Interviewer: The surface this nanobody covers combines helices, neighbouring loops and the amino terminus of a BlaI/MecI/CopY family transcriptional regulator from an unclassified Streptomyces.

The target sequence is: MRQLGELEAEIMNRLWAWGRPATARDVLTDINKKRPVAYSTVKTVAEILYGKGMLRREKEGRAWVYEPTCTRQQYTAALMQEALGSNPDPAGALLSFVEQMAPAEADALRAALRAAKRRSEA

The starting binder is: QVQLQESGGGLVQPGGSLRLSCAASGFSVSYRDMGWFRQAPGKEREFVAASSAKDGSTNYADSVKGRFTISTDNAKNTVYLQMNSLNSGDTAVYYCAALLPFYPDPRDPNAVDYWGQGTQVTVSS

In silico complex, binder last:
């Protein structure tokens, strides 16, 4: 799974923040508040994101309406899992990751592990 | 870089069997949901089978249930599709697939993160 390019990230970040389906024009209008981008460029990149499985789409009238296939947290977790799965020593990579954590982050990780274990035992 | 390479396709008589192999590189199959899709001439790619990395559970298209089995060999980093009781409706190019984590419908071709090259299976009398 590849990291998002600049415009891909600008599209995904808005759709994640809005929490509702939106058109390429909705995204274009918001990006253009900060910098000019052509409608055809936004539509093309939204279709690329659809083809990569990052967006799903539905036709409403004559326009596609997009929404993310995953949450930002799920996307981040997928990137982490891919990095781990490509390492020949995943246990060593995890240990290094934990050793670099601040105490608050380590506490959050322990809480997350306990929560995940309870869900798998139910 | 991720690569998926299928092998084991070929010509087979009705009622026969084939085993497809998918050698993966650039990631471990033990950490990734894997699947098989197929595309018959003039048709869209359709879901065949999937295997969950989390718990090993499997899911099959209704048209292949009981005849096909997906499995993995983690030591060889390879995914298999055992195909039994083949019929003419099984003629297609078969694609190995590494699935996107957390995609809502793993049967959707858009759930696929990486596609293999494909291997032809032809069932003919």
């Amino acid at each position: 799974m590849r990291q998002l390019g600049e415009l891909e990230a600008e599209i995904m970040n808005r759709l994640w923040a809005w929490g509702r389906p939106a058109t390429a024009r909705d995204v274009l209008t918001d990006i253009n508040k900060k910098r000019p981008v052509a409608y055809s460029t936004v539509k093309t990149v939204a279709e690329i994101l659809y083809g990569k499985g990052m967006l799903r789409r539905e036709k409403e009238g004559r326009a596609w309406v997009y929404e993310p296939t995953c949450t930002r947290q799920q996307y981040t977790a997928a990137l982490m899992q891919e990095a781990l799965g490509s390492n020949p020593d995943p246990a060593g990579a995890l240990l290094s990751f934990v050793e670099q954590m601040a105490p608050a982050e380590a506490d959050a990780l322990r809480a997350a592990l306990r929560a995940a274990k309870r869900r798998s035992e139910a | 870089q991720v690569q998926l390479q299928e092998s084991g396709g070929g010509l087979v008589q009705p009622g026969g069997s084939l085993r497809l192999s998918c050698a993966a590189s650039g990631f471990s199959v033990s950490y990734r949901d894997m699947g098989w899709f197929r595309q018959a001439p003039g048709k869209e790619r359709e879901f065949v089978a999937a295997s969950s990395a989390k718990d090993g559970s499997t899911n099959y298209a209704d048209s292949v249930k009981g005849r096909f089995t997906i499995s993995t060999d983690n030591a060889k980093n390879t995914v298999y599709l055992q195909m039994n009781s083949l019929n003419s409706g099984d003629t297609a190019v078969y694609y190995c697939a590494a699935l996107l984590p957390f995609y809502p419908d793993p049967r959707d071709p858009n759930a696929v993160d990486y596609w293999g090259q494909g291997t032809q299976v032809t069932v003919s009398s």

How should we read the comparisons?

Designer: The structures are computed rather than measured, as is each verdict on whether a replacement strengthens, weakens or maintains binding. Every trial alters the incumbent, the best binder so far, and is compared with it. Numbering is sequential along each chain and follows no antibody scheme.

Interviewer: Take Y114N, in CDR3. The tyrosine lies against target Met1 and hydrogen-bonds to its backbone and to target Glu82. What happens?

Designer: It is a predicted loss, so the tyrosine stays. Asn114 makes no lasting contact, and the salt bridge from binder Arg32 to target Glu82 also disappears. Asparagine is probably too short to reach the tyrosine's partners.

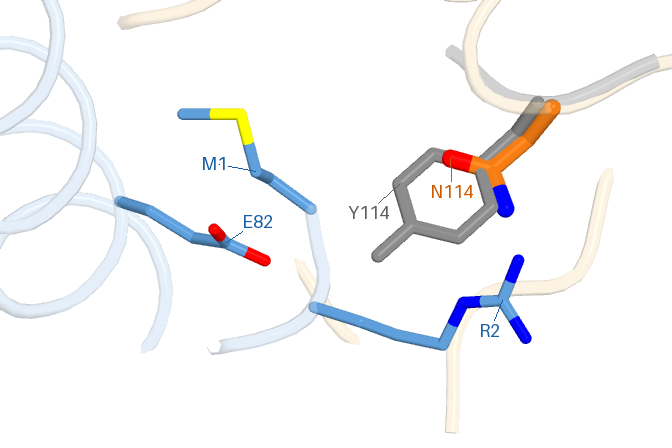
Y114N near target Met1, Arg2 and Glu82, with the old side chain gray, the new one orange and target residues blue. Only one of the repeated predictions is pictured each time, with dashes for its possible hydrogen bonds; the text follows the consensus of the predictions, so the two can differ.

Interviewer: In CDR1, Ser28 forms a backbone-to-backbone hydrogen bond with target Gly85. What does S28N do?

Designer: It is predicted to be harmless but no better, and the incumbent stands. Asn28 keeps the same bond, which plausibly depends little on the side chain.

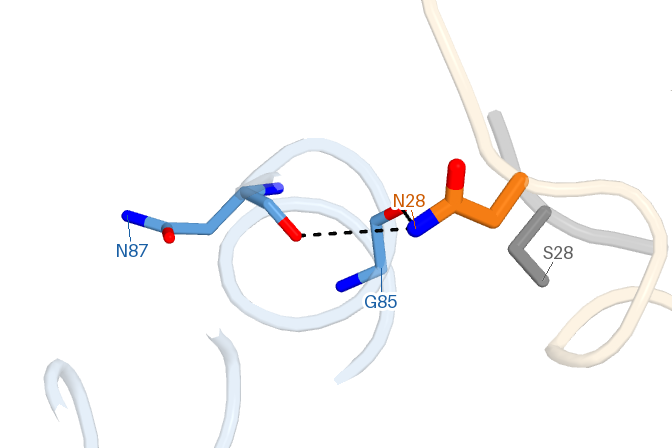
S28N beside target Gly85 and Asn87.

Interviewer: What about V29I, Y31W and D108N together? Of the old residues, only Tyr31 in CDR1 steadily touches the target, at Gly85 and Pro90.

Designer: This is a predicted gain, and all three enter the incumbent. Trp31 keeps those contacts and adds target Leu84, while Ile29 and Asn108 make no persistent contact. Binder Asn110 moves its hydrogen bond from the side chain of target Tyr50 to its backbone. The larger ring may bury more nonpolar surface, but no replacement is isolated here.

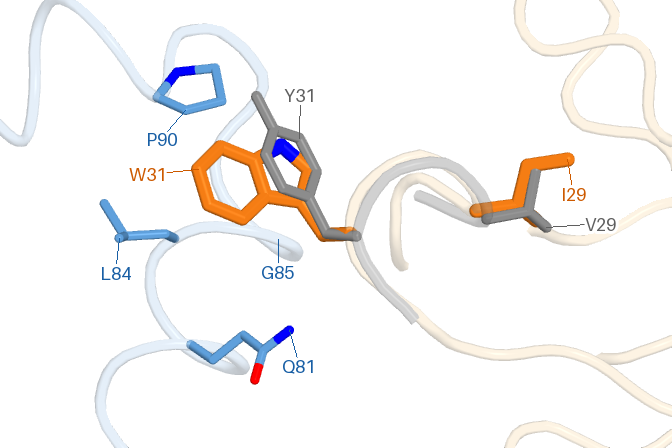
Y31W and V29I with target Gln81, Leu84, Gly85 and Pro90.

Interviewer: Consider G26L, S28D and Y103F. Binder Gly26 grazes target Ser86, Ser28 bonds to target Gly85, and Tyr103 in CDR3 rests on target Gly53 and Thr69.

Designer: They are predicted to destabilize the complex greatly and are dropped. The binder cannot be placed reliably, so there are no new contacts to interpret. Lost glycine flexibility, an added charge or the missing hydroxyl could each contribute.

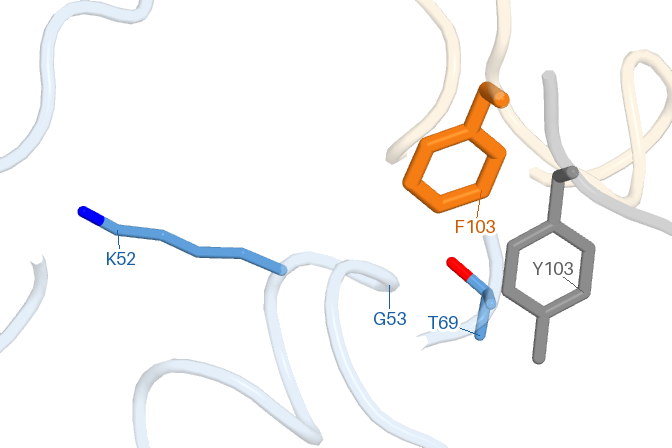
Y103F near target Lys52, Gly53 and Thr69.

Interviewer: How do W31Y, A53S and L100P fare? Trp31 covers target Leu84, Gly85 and Pro90, Ala53 in CDR2 has no regular partner, and Leu100 in CDR3 meets target Met1 and Gly53.

Designer: The predicted loss is large, and none is kept. No dependable binding arrangement emerges. Since the starting binder accommodates Tyr31, I suspect proline distorts CDR3, though this trial cannot separate the three.

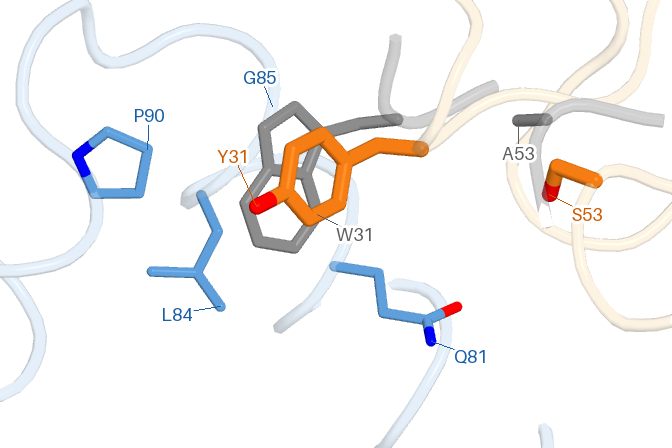
W31Y and A53S with target Gln81, Leu84, Gly85 and Pro90.

Interviewer: F102I, D113E and Y114E all fall in CDR3. Phe102 nestles among target Met1, Met54, Cys70 and Ala78. Asp113 and Tyr114 both hold target Met1, with the aspartate near target Glu82 and the tyrosine bonded to it.

Designer: The combination is predicted to be very harmful, so the incumbent remains. The modelled placement is too uncertain to give contacts. Removing aromatic rings and adding negative charge near target Glu82 are both plausible causes.

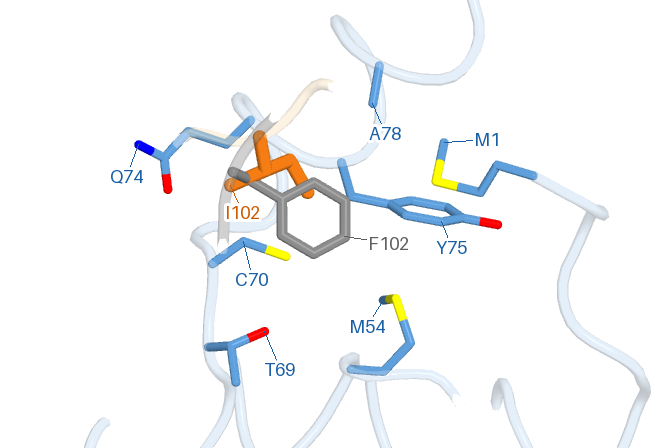
F102I, with the variant laid onto the earlier design's pose, among target Met1, Met54, Cys70, Gln74 and Ala78.

Interviewer: Back at binder Ser28 and its backbone bond to target Gly85, what comes of S28T?

Designer: Predicted binding is about the same, and serine stays. Thr28 retains that bond and adds another to the backbone of target Gly85. The addition may do little more than replace a bond to water.

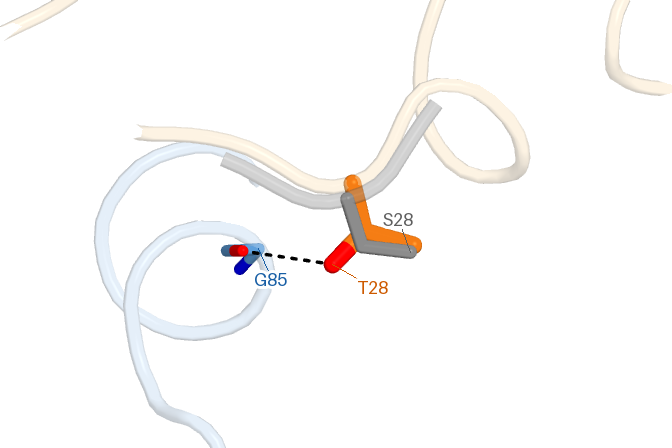
S28T next to target Gly85.

Interviewer: And D113P? Asp113 touches target Met1 and bonds to its backbone, while sitting near the like charge of target Glu82.

Designer: A large predicted loss rules it out. Pro113 only brushes Met1, and the binder shifts. Its Val2 and Phe27 now meet target Ser86, and its Arg32 bonds to the backbone of target Gly85. However, Ser28 loses its bond to target Gly85, Trp31 its packing there, and Leu100 its contact with target Gly53. Losing the hold on Met1 and constraining the loop probably outweigh any relief of repulsion.

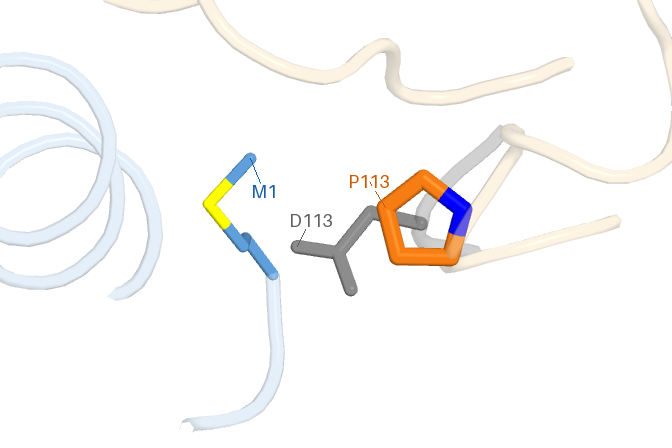
D113P beside target Met1, with the old binder laid onto the new pose.

Interviewer: Y114M puts methionine where tyrosine links target Met1 and Glu82. What follows?

Designer: It is predicted to destabilize the complex severely and is discarded. The binder has no trustworthy position. Together with Y114N, this suggests that the site favors a rigid ring with a hydrogen-bonding tip, which neither a short amide nor a flexible nonpolar chain supplies.

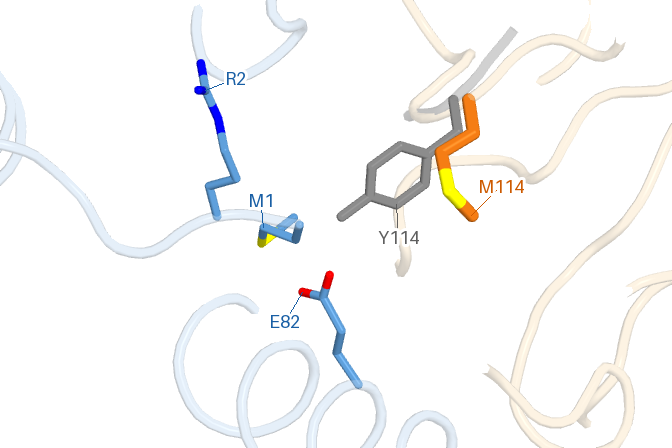
Y114M near target Met1, Arg2 and Glu82.

Interviewer: What of L100Y, where leucine lies against target Met1 and Gly53?

Designer: Leucine stays, because the predicted loss is large. The fit becomes too doubtful to describe, but the space beside target Gly53 may be too tight for a tyrosine ring.

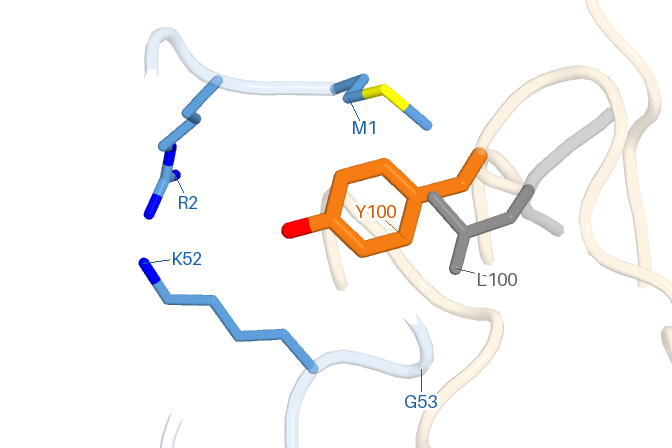
L100Y with target Met1, Arg2, Lys52 and Gly53.

Interviewer: Now take G26Y, P101N and N110Y. Gly26 skims target Ser86, Pro101 sits against target Ala78, and Asn110 bonds to the backbone of target Tyr50.

Designer: Together they are predicted to be very harmful, and none carries forward. Without a credible docking arrangement, contacts cannot explain why. The new rings might crowd the interface, or CDR3 might lose a shape that proline supports.

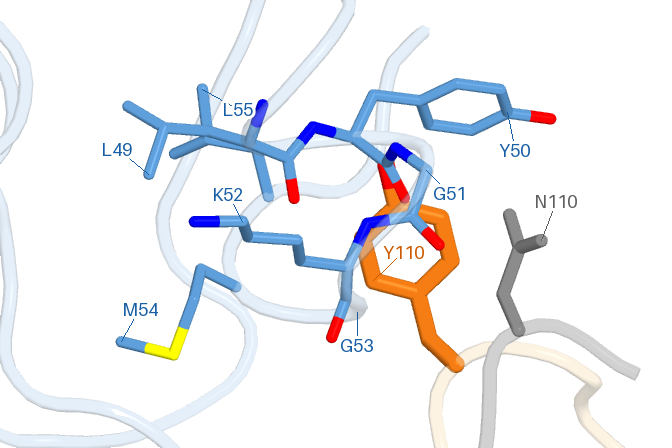
N110Y, with the variant laid onto the earlier design's pose, beside the target stretch from Leu49 to Leu55.

Interviewer: What does S28Y do, given that serine's contact is the backbone bond to target Gly85?

Designer: It is predicted to stabilize the complex and joins the incumbent. Tyr28 preserves the bond and lies along target Ser86, Asn87 and Pro88. The ring likely helps by covering a loop surface that serine, asparagine and threonine leave open.

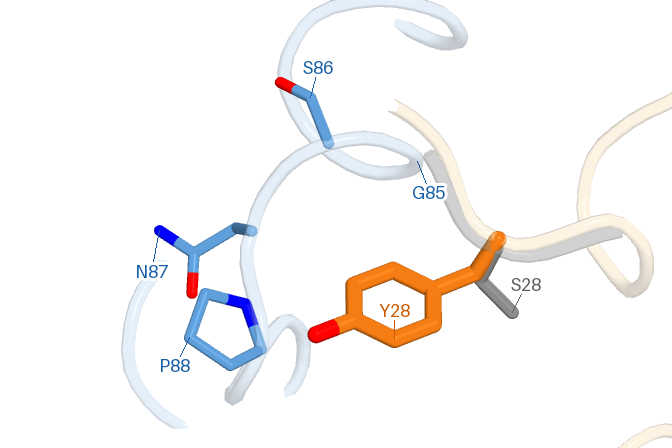
S28Y alongside target Gly85, Ser86, Asn87 and Pro88.

Interviewer: Y103H changes the ring that rests on target Gly53 and Thr69. How does it compare?

Designer: It brings a large predicted loss, so Tyr103 is retained. Where the binder sits becomes unclear. Histidine is smaller and more polar, and may cover this patch poorly. The earlier Y103F comes with other replacements, so the hydroxyl's importance remains unsettled.

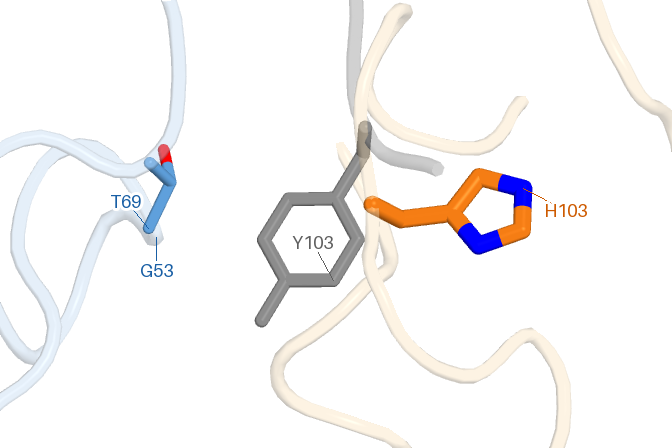
Y103H near target Gly53 and Thr69.

Interviewer: In CDR1, Phe27 makes only glancing contact with target Gly85 and Ser86. What about F27Y?

Designer: That is predicted to be helpful, giving a new incumbent. Tyr27 hydrogen-bonds to the backbone of target Gln81 and settles against target Glu82 and Gly85. The hydroxyl is the only chemical addition, so it probably anchors the ring against the helix.

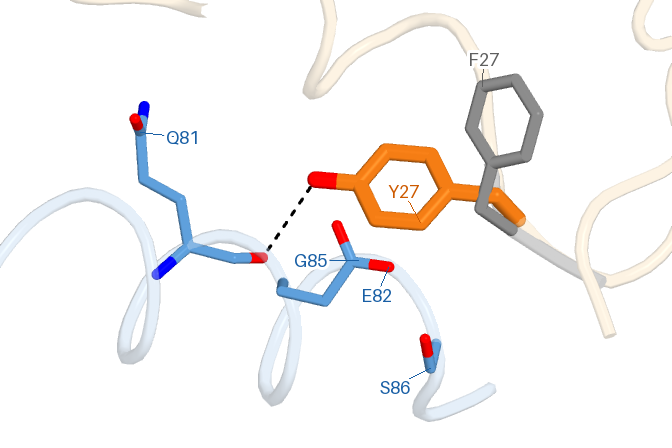
F27Y with target Gln81, Glu82, Gly85 and Ser86.

Interviewer: And A53S alone, at a CDR2 position without a lasting target contact?

Designer: The prediction is neutral, and alanine stays. Ser53 finds no regular partner either. This suggests that the earlier loss with W31Y and L100P owes little to the serine.

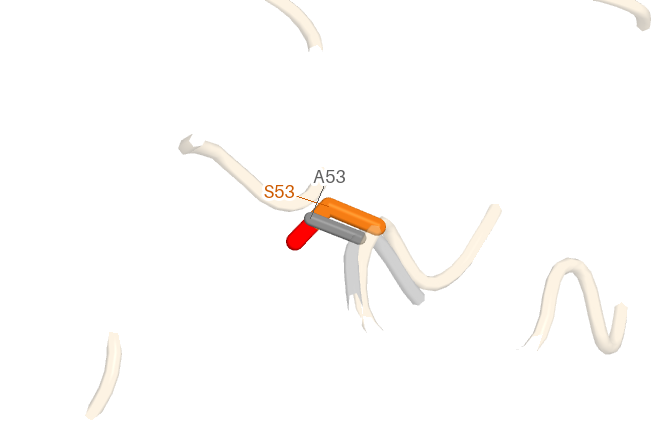
A53S, with no target residue close enough to be drawn.

Interviewer: Consider Y27H, R32E and P104K. Tyr27 engages target Gln81, Glu82 and Gly85, Arg32 forms the salt bridge to target Glu82, and Pro104 lightly meets target Arg56 and Thr69.

Designer: The set is predicted to destabilize the complex strongly and is rejected. No reliable picture of the interface results. Glu32 could repel target Glu82 and Lys104 could repel target Arg56, while His27 may not reach the tyrosine's partner. Their shares cannot be separated.

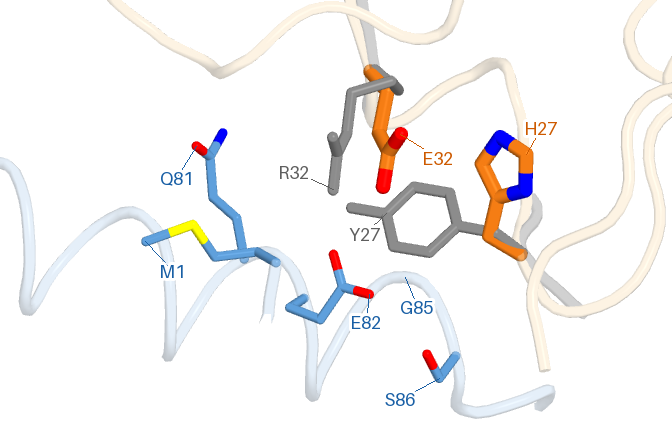
Y27H and R32E, with the variant laid onto the earlier design's pose, near target Met1, Gln81, Glu82, Gly85 and Ser86.

Interviewer: In the incumbent, Asn110 again bonds to the side chain of target Tyr50. What happens with N110I?

Designer: The result is a predicted loss, so asparagine remains. Ile110 leans against Tyr50, but its side chain cannot hydrogen-bond. Nonpolar contact apparently does not make up for the polar one.

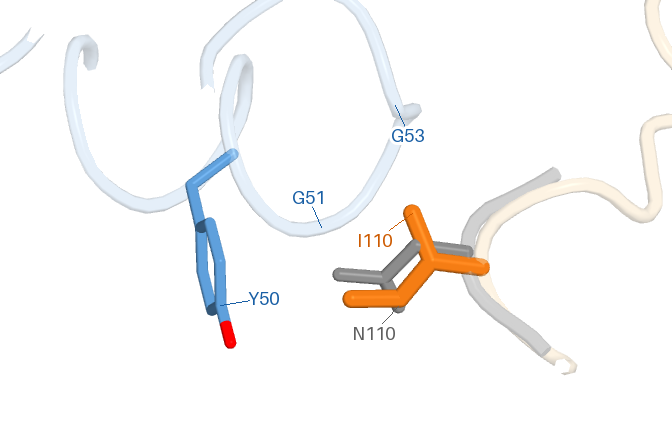
N110I beside target Tyr50, Gly51 and Gly53.

Interviewer: Which design is best overall?

Designer: The one carrying F27Y, S28Y, V29I, Y31W and D108N. It shows a large predicted gain over the start, with moderate confidence in its modelled interface.

Its sequence is: QVQLQESGGGLVQPGGSLRLSCAASGYYISWRDMGWFRQAPGKEREFVAASSAKDGSTNYADSVKGRFTISTDNAKNTVYLQMNSLNSGDTAVYYCAALLPFYPDPRNPNAVDYWGQGTQVTVSS

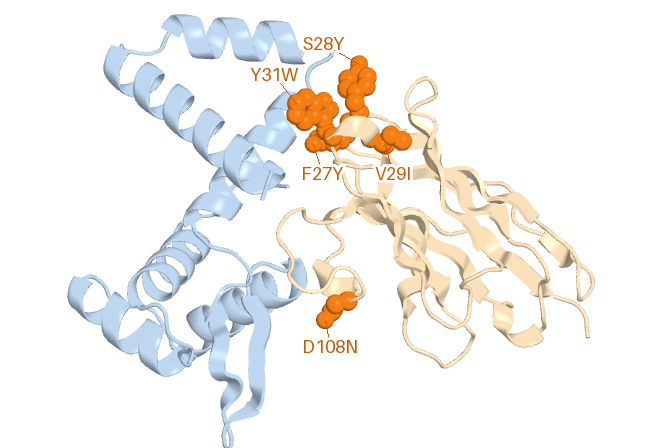
The whole final complex, with the target pale blue, the binder pale orange and side chains that differ from the start as orange spheres.

Interviewer: What does this target want from a binder?

Designer: In CDR1, the predictions favor aromatic side chains along the target stretch from Gln81 to Pro90. Tyr27 bonds to the helix backbone, and Tyr28 covers target Asn87 and Pro88 while keeping its backbone bond to Gly85. Trp31 reaches target Leu84 and Pro90, although its benefit is seen only in combination. Binder Arg32 supplies a positive charge for target Glu82.

In CDR3, they favor the starting contacts. Nonpolar Leu100 and Pro101 meet target Gly53 and Ala78, and Phe102 sits among target Met1, Met54, Cys70, Gln74 and Ala78. Tyr103 covers target Gly53 and Thr69, polar Asn110 bonds to target Tyr50, and Asp113 and Tyr114 hold the backbone of target Met1.

Single replacements argue against tyrosine at binder position 100, histidine at 103, isoleucine at 110, proline at 113, and asparagine or methionine at 114. Less directly, the combined trials caution against adding negative charge near target Glu82.